# Substitutions in a nanobody designed against a bacterial heme-binding protein

Target, a bacterial heme-binding protein: MYERLATITDAFAQELLDATVTRAEARGQRSAICIVDAAGELKAFRRMDGAAKLAVQISQDKAYTAVAFGMPTHAWHDFIKDDPPLRDGIVHTARLVVFGGGYPLAVGGEIIGAIGVSGGHYTDDMAVAEAAVELITDRTSALA

Starting nanobody (VHH): EVQLVESGGGLVQAGGSLRLSCVASGIDIKPSFLAWYRQPPGNERDWVATIGTSSTSYADSVKGRFTVSRDNAKNTLYLQMNSLEPEDTATYYCWDLYGNIWGQGTLVTVSS

A model of the two together, with the target as the first chain:
């Protein structure tokens, strides 16, 4: 038996990437920006000049975490903060990021991929990444 | 059980105002991306407004007239609708992007 998985196209991933870069530039942030497909595989990536080396991996892990759990990476802290075994243990899970900057990308309730942004404080990464979420939300309305 | 419940709809004359509420239960809206959609009679559902943790955005048809806001402590999303026109007549739905949850809708009728 099998499941079908709707996933982001390369053309739309590039549109989201461009919108996210534009917001990063407007905010004076040098970011690494990663888009993964619905399976969590790398679909598109941009390292802006001046983005920190560690931001490359963190942006990818944020995108992966978001698609893998179906929730934004900033949701993790409230989920785990009052559960010491989980809080203390889960951060050792490879690729898991429990702070902001990763967002699922969804159309009509289906997650088709995710975006991850790193390069500043995680609250700034969130503001930059939300450019992509805004665009997909607006584009979904146009398609309905 | 996870639910979104809209309220505040009704009949209003053109030029009037309404404030819609959407109360969530069973989920925490604080980390989420929330939106208002509307479905005019006999038509497809249209996006109205979105509110994230750091951003808001609006459809061109409602910019300057509608304001989306949220009260995380009350787990509630709001839509303030001003300068209403007959073309704003629709059933309004709130939506939680990441929970993929829709409310049952609240009807807004704007008479000329």
């Amino acid at each position: 038996m099998y499941e079908r998985l709707a996933t982001i196209t390369d053309a739309f991933a590039q549109e989201l990437l461009d919108a996210t870069v534009t917001r990063a530039e407007a905010r004076g942030q040098r970011s690494a920006i990663c888009i993964v497909d619905a399976a969590g595989e790398l679909k598109a990536f941009r390292r802006m000049d001046g983005a920190a080396k560690l931001a490359v991996q963190i942006s990818q892990d944020k995108a992966y975490t978001a698609v893998a759990f179906g929730m934004p990476t900033h949701a993790w802290h409230d989920f785990i903060k009052d559960d010491p075994p989980l809080r203390d243990g889960i951060v050792h899970t490879a690729r898991l990021v429990v702070f902001g900057g990763g967002y699922p990308l969804a159309v009509g309730g289906e997650i088709i991929g995710a975006i991850g942004v790193s390069g500043g404080h995680y609250t700034d990464d969130m503001a930059v990444a939300e450019a992509a979420v805004e665009l997909i939300t607006d584009r979904t309305s146009a398609l309905a | 059980e996870v639910q979104l419940v809209e309220s505040g709809g009704g009949l209003v004359q053109a030029g009037g105002s309404l404030r819609l509420s959407c109360v969530a239960s069973g989920i925490d809206i604080k980390p989420s991306f929330l939106a208002w959609y509307r479905q005019p009679p006999g038509n497809e559902r249209d996006w109205v407004a979105t509110i994230g943790t750091s951003s808001t955005s609006y459809a061109d048809s409602v910019k300057g007239r509608f304001t989306v806001s949220r009260d995380n402590a009350k787990n509630t999303l709001y839509l303030q609708m001003n300068s209403l026109e007959p073309e704003d007549t629709a059933t309004y739905y709130c939506w939680d992007l990441y929970g993929n949850i829709w409310g049952q809708g609240t009807l807004v009728t704007v008479s000329s």

The site was mostly helical. The target's Glu130, Val133, Glu134 and Thr137 formed an acidic face with some nonpolar surface, flanked by His74, Ala75 and Asp78 and by a strand carrying Tyr103 and Pro104. All structures and binding outcomes here were computed, and none was measured experimentally. Numbering is sequential along each chain and follows no antibody scheme.

## Y98M

Y98M, in CDR3, was predicted to weaken binding, so the starting design remained the current lead. The binder's Tyr98 had rested against the target's Pro72 and Pro104 and hydrogen-bonded to the Pro104 backbone. Methionine has neither ring nor hydroxyl, which may explain the loss, although the mutant could not be placed reliably on the target.

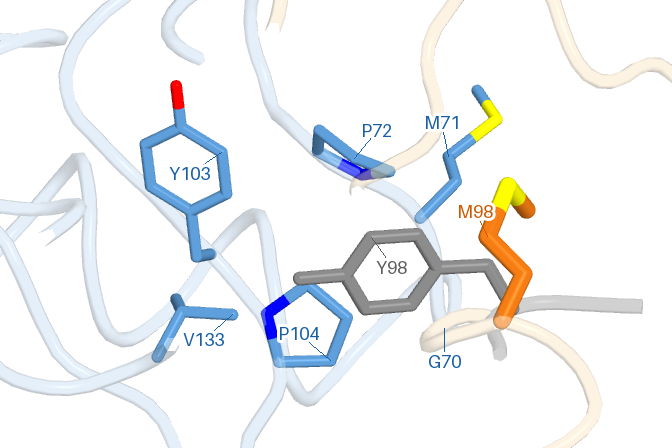
Y98M near the target's Pro72 and Pro104, with the old side chain gray, the new one orange and target residues blue. Dashes in these pictures mark polar contacts in a single prediction; the discussion ignores those that don't recur across predictions.

## F33I

With F33I, in CDR1, the modelled interaction got much stronger, and this mutant became the current lead. Phenylalanine had touched the target's Glu130, Val133 and Glu134, and isoleucine gave up only Glu134. Elsewhere, the binder's Thr50 gained a hydrogen bond to the target's Thr137, while its Trp95 and Tyr98 reached the target's Thr140 and Tyr103, respectively. The smaller side chain may have let the surrounding surfaces settle together.

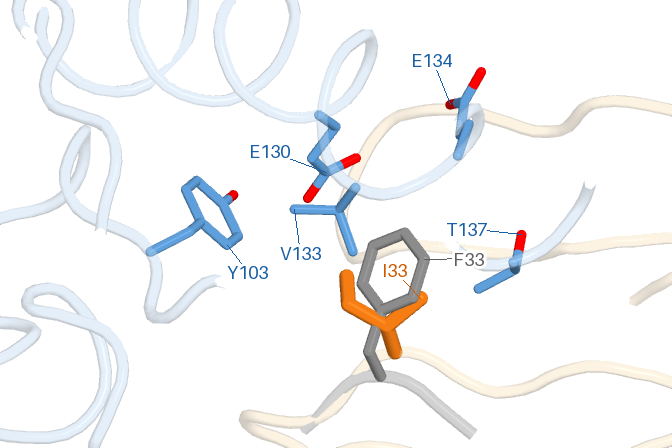
F33I beside the target's Glu130, Val133 and Glu134.

## P31E

The CDR1 substitution P31E weakened the modelled interaction and was dropped. Glutamate kept proline's contact with the target's Ala75, but the backbone hydrogen bond to His74 disappeared. The new carboxylate also lay near the target's Asp78, where repulsion probably contributed to the loss.

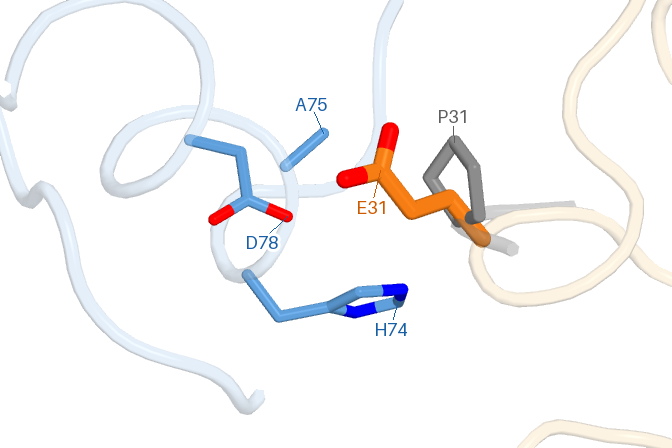
P31E with the target's His74, Ala75 and Asp78.

## S54A

S54A, in CDR2, was predicted to strengthen binding and joined F33I in the current lead. The backbone hydrogen bond to the target's Glu130 survived, and alanine added packing against Met126 and Ala127 on the same helix. A methyl group plausibly suited this nonpolar patch better than serine's hydroxyl. The binder's Ser57 also gained a hydrogen bond to the target's Glu134.

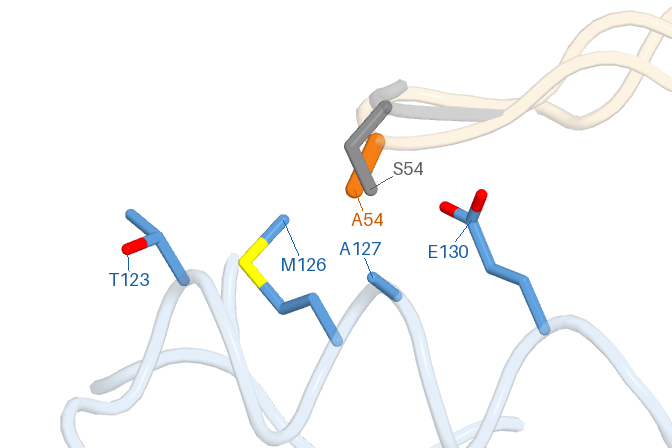
S54A next to the target's Met126, Ala127 and Glu130.

## S57W

The modelled interaction got weaker with S57W, in CDR2, so serine stayed. Tryptophan lay against the target's Val133 and Glu134 and exchanged serine's hydrogen bond to Glu134 for one to Thr137. Its bulk may have displaced its neighbours: the binder's Ile33 left the target's Tyr103 and Glu130, and framework Tyr37 lost its hydrogen bond to the target's Thr137 backbone.

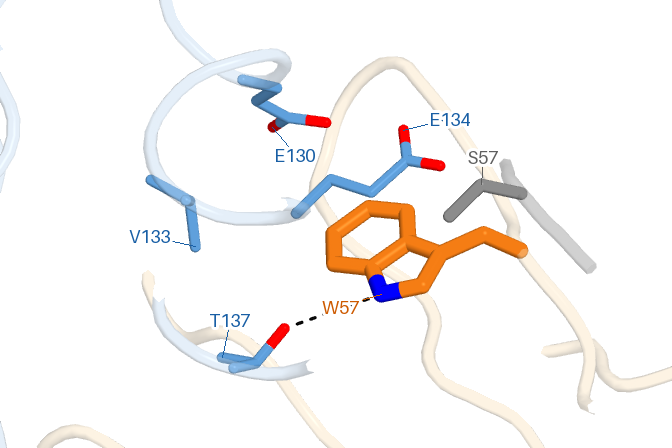
S57W alongside the target's Val133, Glu134 and Thr137.

## Y98E

Y98E greatly weakened predicted binding and was discarded. In the current lead, the binder's Tyr98 covered the target's Pro72, Pro104 and Ala106 and bonded to the Pro104 backbone. No dependable arrangement emerged for the mutant, but a carboxylate would be expected to fit poorly on such a nonpolar surface.

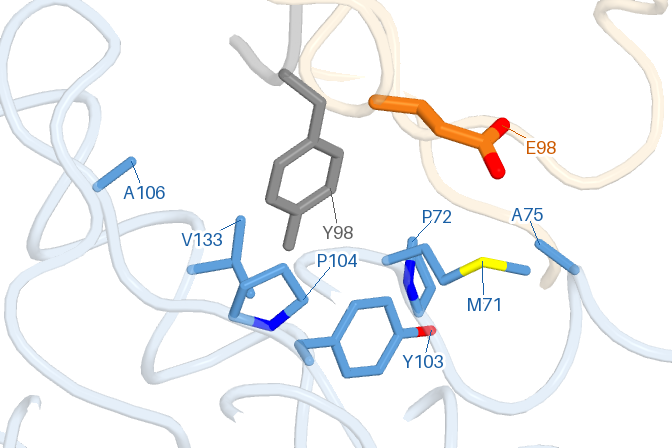
Y98E near the target's Pro72, Pro104 and Ala106.

## P31F/T50Y

Together, P31F/T50Y strengthened the modelled interaction, and both were carried into the current lead. In CDR1, Phe31 lost the backbone hydrogen bond to the target's His74 but spread across His74, Ala75 and Asp78. In CDR2, Tyr50 kept threonine's packing against the target's Glu134 and Thr137, extended it to Glu130 and Val133, and hydrogen-bonded to Glu130 in place of Thr137. The binder's Trp47 now bonded to that threonine. Both new rings covered more surface, but neither substitution was tried alone, so the gain could not be assigned to either.

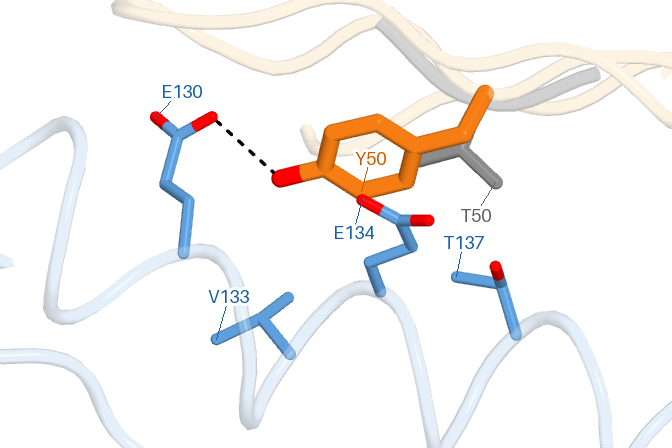
T50Y with the target's Glu130, Val133, Glu134 and Thr137.

## G52N

Predicted binding fell sharply with G52N, which was not kept. The binder's Gly52, in CDR2, had only grazed the target's Glu130, and the mutant's placement was too uncertain for contacts to explain the result. The loop may need glycine's small size or backbone freedom.

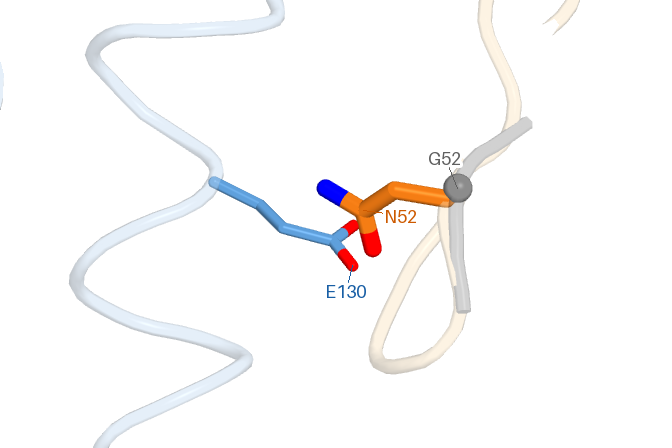
G52N overlaid on the earlier design's pose, beside the target's Glu130.

## S55G/Y98E

The double mutant S55G/Y98E had a much weaker modelled interaction, leaving the current lead unchanged. It removed the CDR2 serine hydroxyl that bonded to the target's Glu130, along with the CDR3 tyrosine lying on the target's Pro104 and Ala106. No trustworthy complex was obtained. Y98E had already been very damaging alone, so the effect of S55G remained unknown.

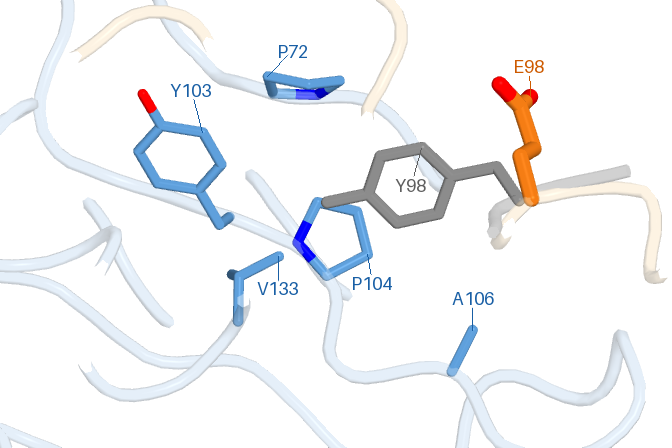
Y98E superimposed on the earlier design's pose, near the target's Pro104 and Ala106.

## Y50R

Y50R was predicted to weaken binding severely, and tyrosine was retained. Arginine still touched the target's Glu134 and formed a salt bridge with Asp138 and a hydrogen bond to Thr137. However, it abandoned the target's Glu130 and Val133, and the binder's Tyr37 and Trp47 lost their hydrogen bonds to the target's Thr137. A complementary charge apparently could not replace the ring's fit along the helix.

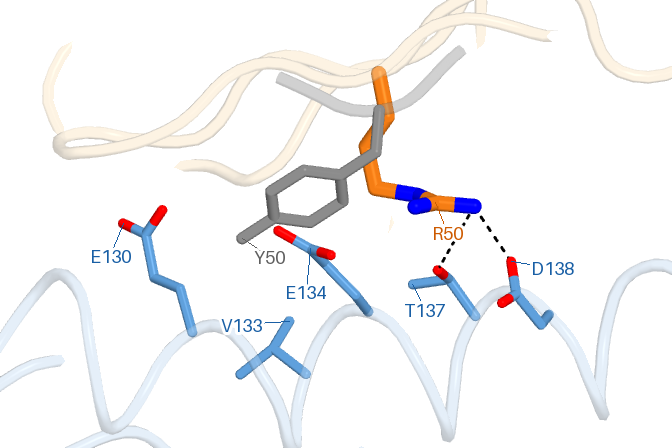
Y50R among the target's Glu130, Glu134, Thr137 and Asp138.

## T53I/N100D

With T53I/N100D the modelled interaction got weaker, and neither substitution was kept. Both positions preserved their packing but lost polar contacts. In CDR2, Ile53 could not make threonine's hydrogen bond to the target's His74. In CDR3, Asp100 lacked asparagine's bond to the target's Gly108 backbone, consistent with losing the amide donor. The binder's Trp47 and Leu97 also lost contacts, and either substitution could have been responsible.

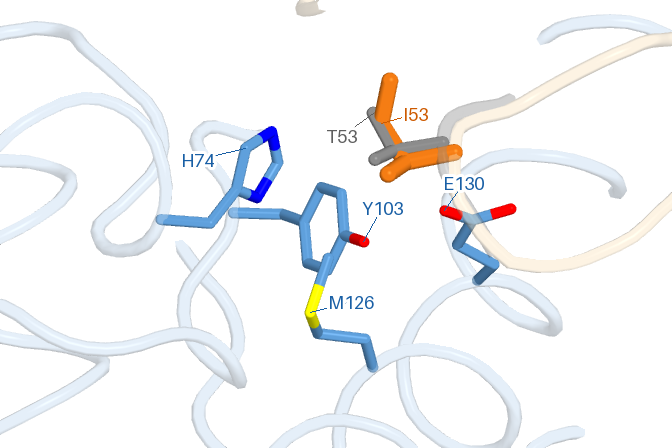
T53I beside the target's His74, Met126 and Glu130.

## Y98R

Y98R made the modelled interaction far weaker and was set aside. Arginine lay against the target's Met71, giving up tyrosine's packing on Pro104 and Ala106 and its hydrogen bond to that strand. The binder's Trp47, Tyr50 and Ser57 also lost helix contacts, suggesting that the disturbance spread beyond CDR3.

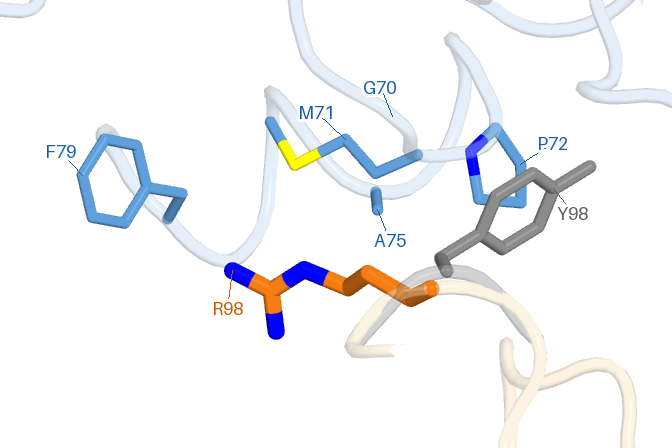
Y98R with the old binder overlaid on the new pose, near the target's Gly70, Met71 and Pro72.

## Y50D/S55T

Y50D/S55T was predicted to weaken binding and did not replace the current lead. The binder's Asp50 bonded to the target's Thr137, but it no longer reached Glu130 or Val133 and put a negative charge beside Glu134. The binder's Thr55 kept serine's bonds to the target's Glu130, added one to Glu134 and touched Ala127. Aspartate therefore seemed the likelier cause, although it was not tested separately.

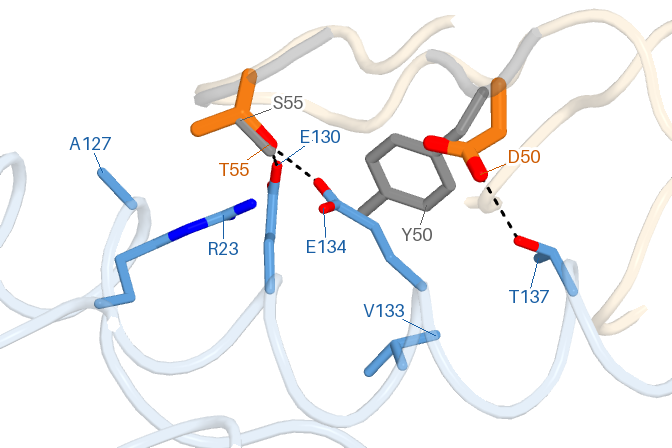
Y50D/S55T with the target's Ala127, Glu130, Glu134 and Thr137.

## Y98Q

A large drop in predicted binding followed Y98Q, so tyrosine stayed. The mutant had no well-defined position on the target. Glutamine can donate a hydrogen bond, but it probably could not reproduce the flat surface that tyrosine laid against the target's Pro104 and Ala106.

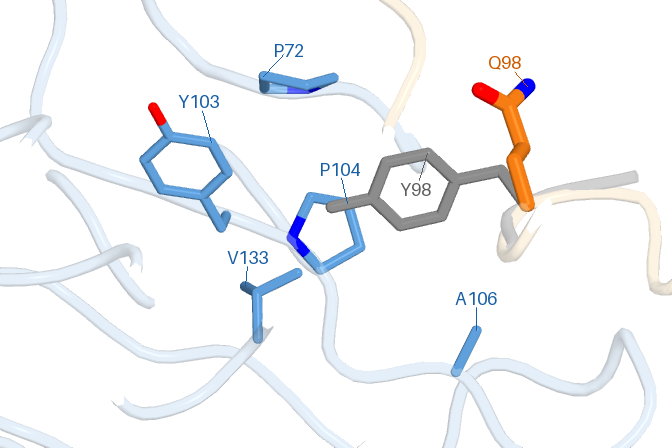
Y98Q placed on the earlier design's pose, by the target's Tyr103, Pro104 and Ala106.

## I33V

I33V left the modelled interaction essentially unchanged, and the current lead kept isoleucine. Valine still touched the target's Val133 but fell short of Tyr103. The binder's Leu97 gained contact with the target's Val133, perhaps compensating for the shorter side chain.

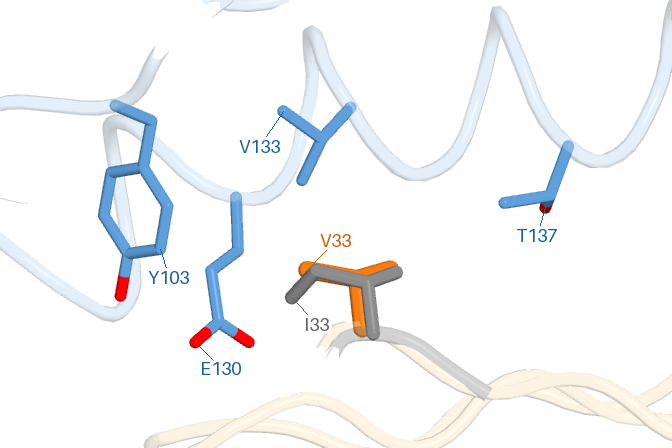
I33V near the target's Tyr103 and Val133.

## A54G

The modelled interaction became much weaker with A54G, which was rejected. Glycine held the backbone hydrogen bond to the target's Glu130 but lost the packing on Met126 and Ala127. The binder's Trp47 also left the target's Thr137 and Asp138, and new hydrogen bonds from CDR2 Thr53 and Ser55 did not make up the difference. Alanine's advantage over both serine and glycine suggested that a small nonpolar contact mattered here.

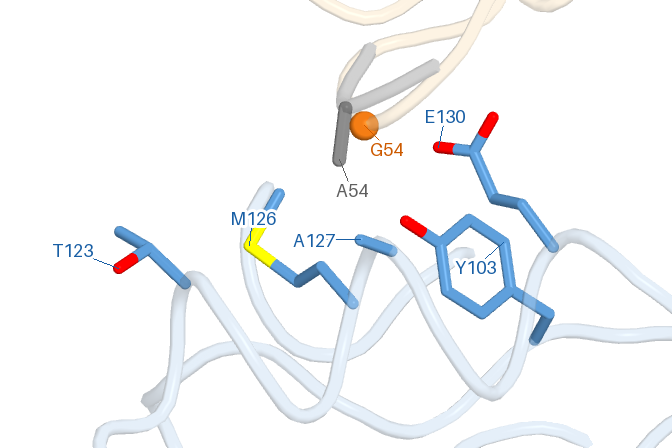
A54G beside the target's Met126, Ala127 and Glu130.

## Y98F

Y98F was predicted to weaken binding greatly and was not adopted. Phenylalanine rested on the target's Pro72 and Pro104, but the Ala106 contact and the hydrogen bond to the Pro104 backbone were gone. The binder's Trp47 and Tyr50 lost helix contacts too. Because only a hydroxyl had been removed, its hydrogen bond probably helped to position the whole binder.

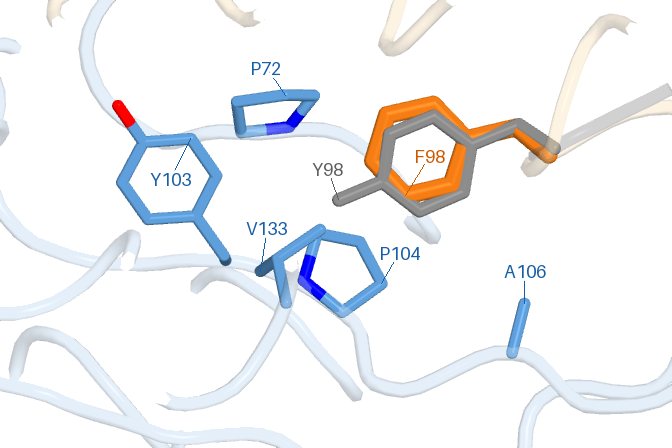
Y98F with the target's Pro72, Pro104 and Ala106.

## P31F/F33I/T50Y/S54A

The best design carried P31F/F33I/T50Y/S54A. Its modelled interaction was far stronger than that of the starting nanobody, and its interface was predicted with confidence.

Final sequence: EVQLVESGGGLVQAGGSLRLSCVASGIDIKFSILAWYRQPPGNERDWVAYIGTASTSYADSVKGRFTVSRDNAKNTLYLQMNSLEPEDTATYYCWDLYGNIWGQGTLVTVSS

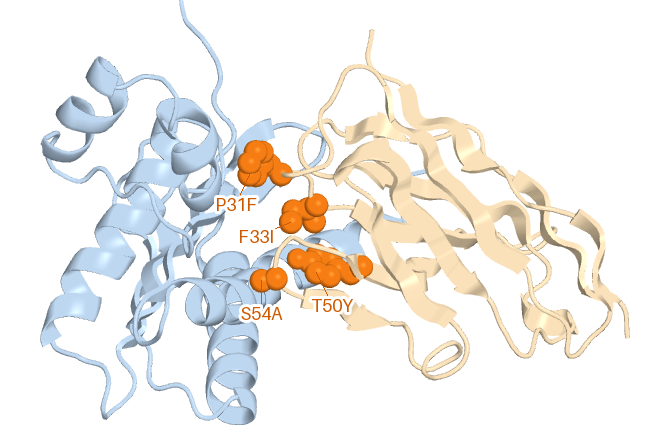
The whole final complex, with the target pale blue, the binder pale orange and the side chains that differ from the start shown as orange spheres.

## What the predictions favored

On the target's strand, the predictions favored tyrosine at binder position 98, supplying both a ring and a hydroxyl for the target's Pro104. Methionine, glutamate, arginine, glutamine and even phenylalanine all fared worse.

Along the acidic helix, they favored close fit and neutral hydrogen bond donors. The binder did best with isoleucine or valine at 33 against the target's Val133, alanine at 54 against the target's Met126 and Ala127, and glycine at 52. Tyrosine at binder position 50 and phenylalanine at 31 helped as a pair. In the best model, the binder's Thr53, Ser55, Ser57 and Asn100 supplied further hydrogen bonds, its Tyr37 and Trp47 held the target's Thr137, and its Lys30 formed a salt bridge with the target's Asp78.

The predictions disfavored acidic side chains near the target's Asp78 and probably near its Glu134. In the binder, they also argued against tryptophan at 57, losing the methyl group at 54, and trading the ring at 50 for a salt bridge.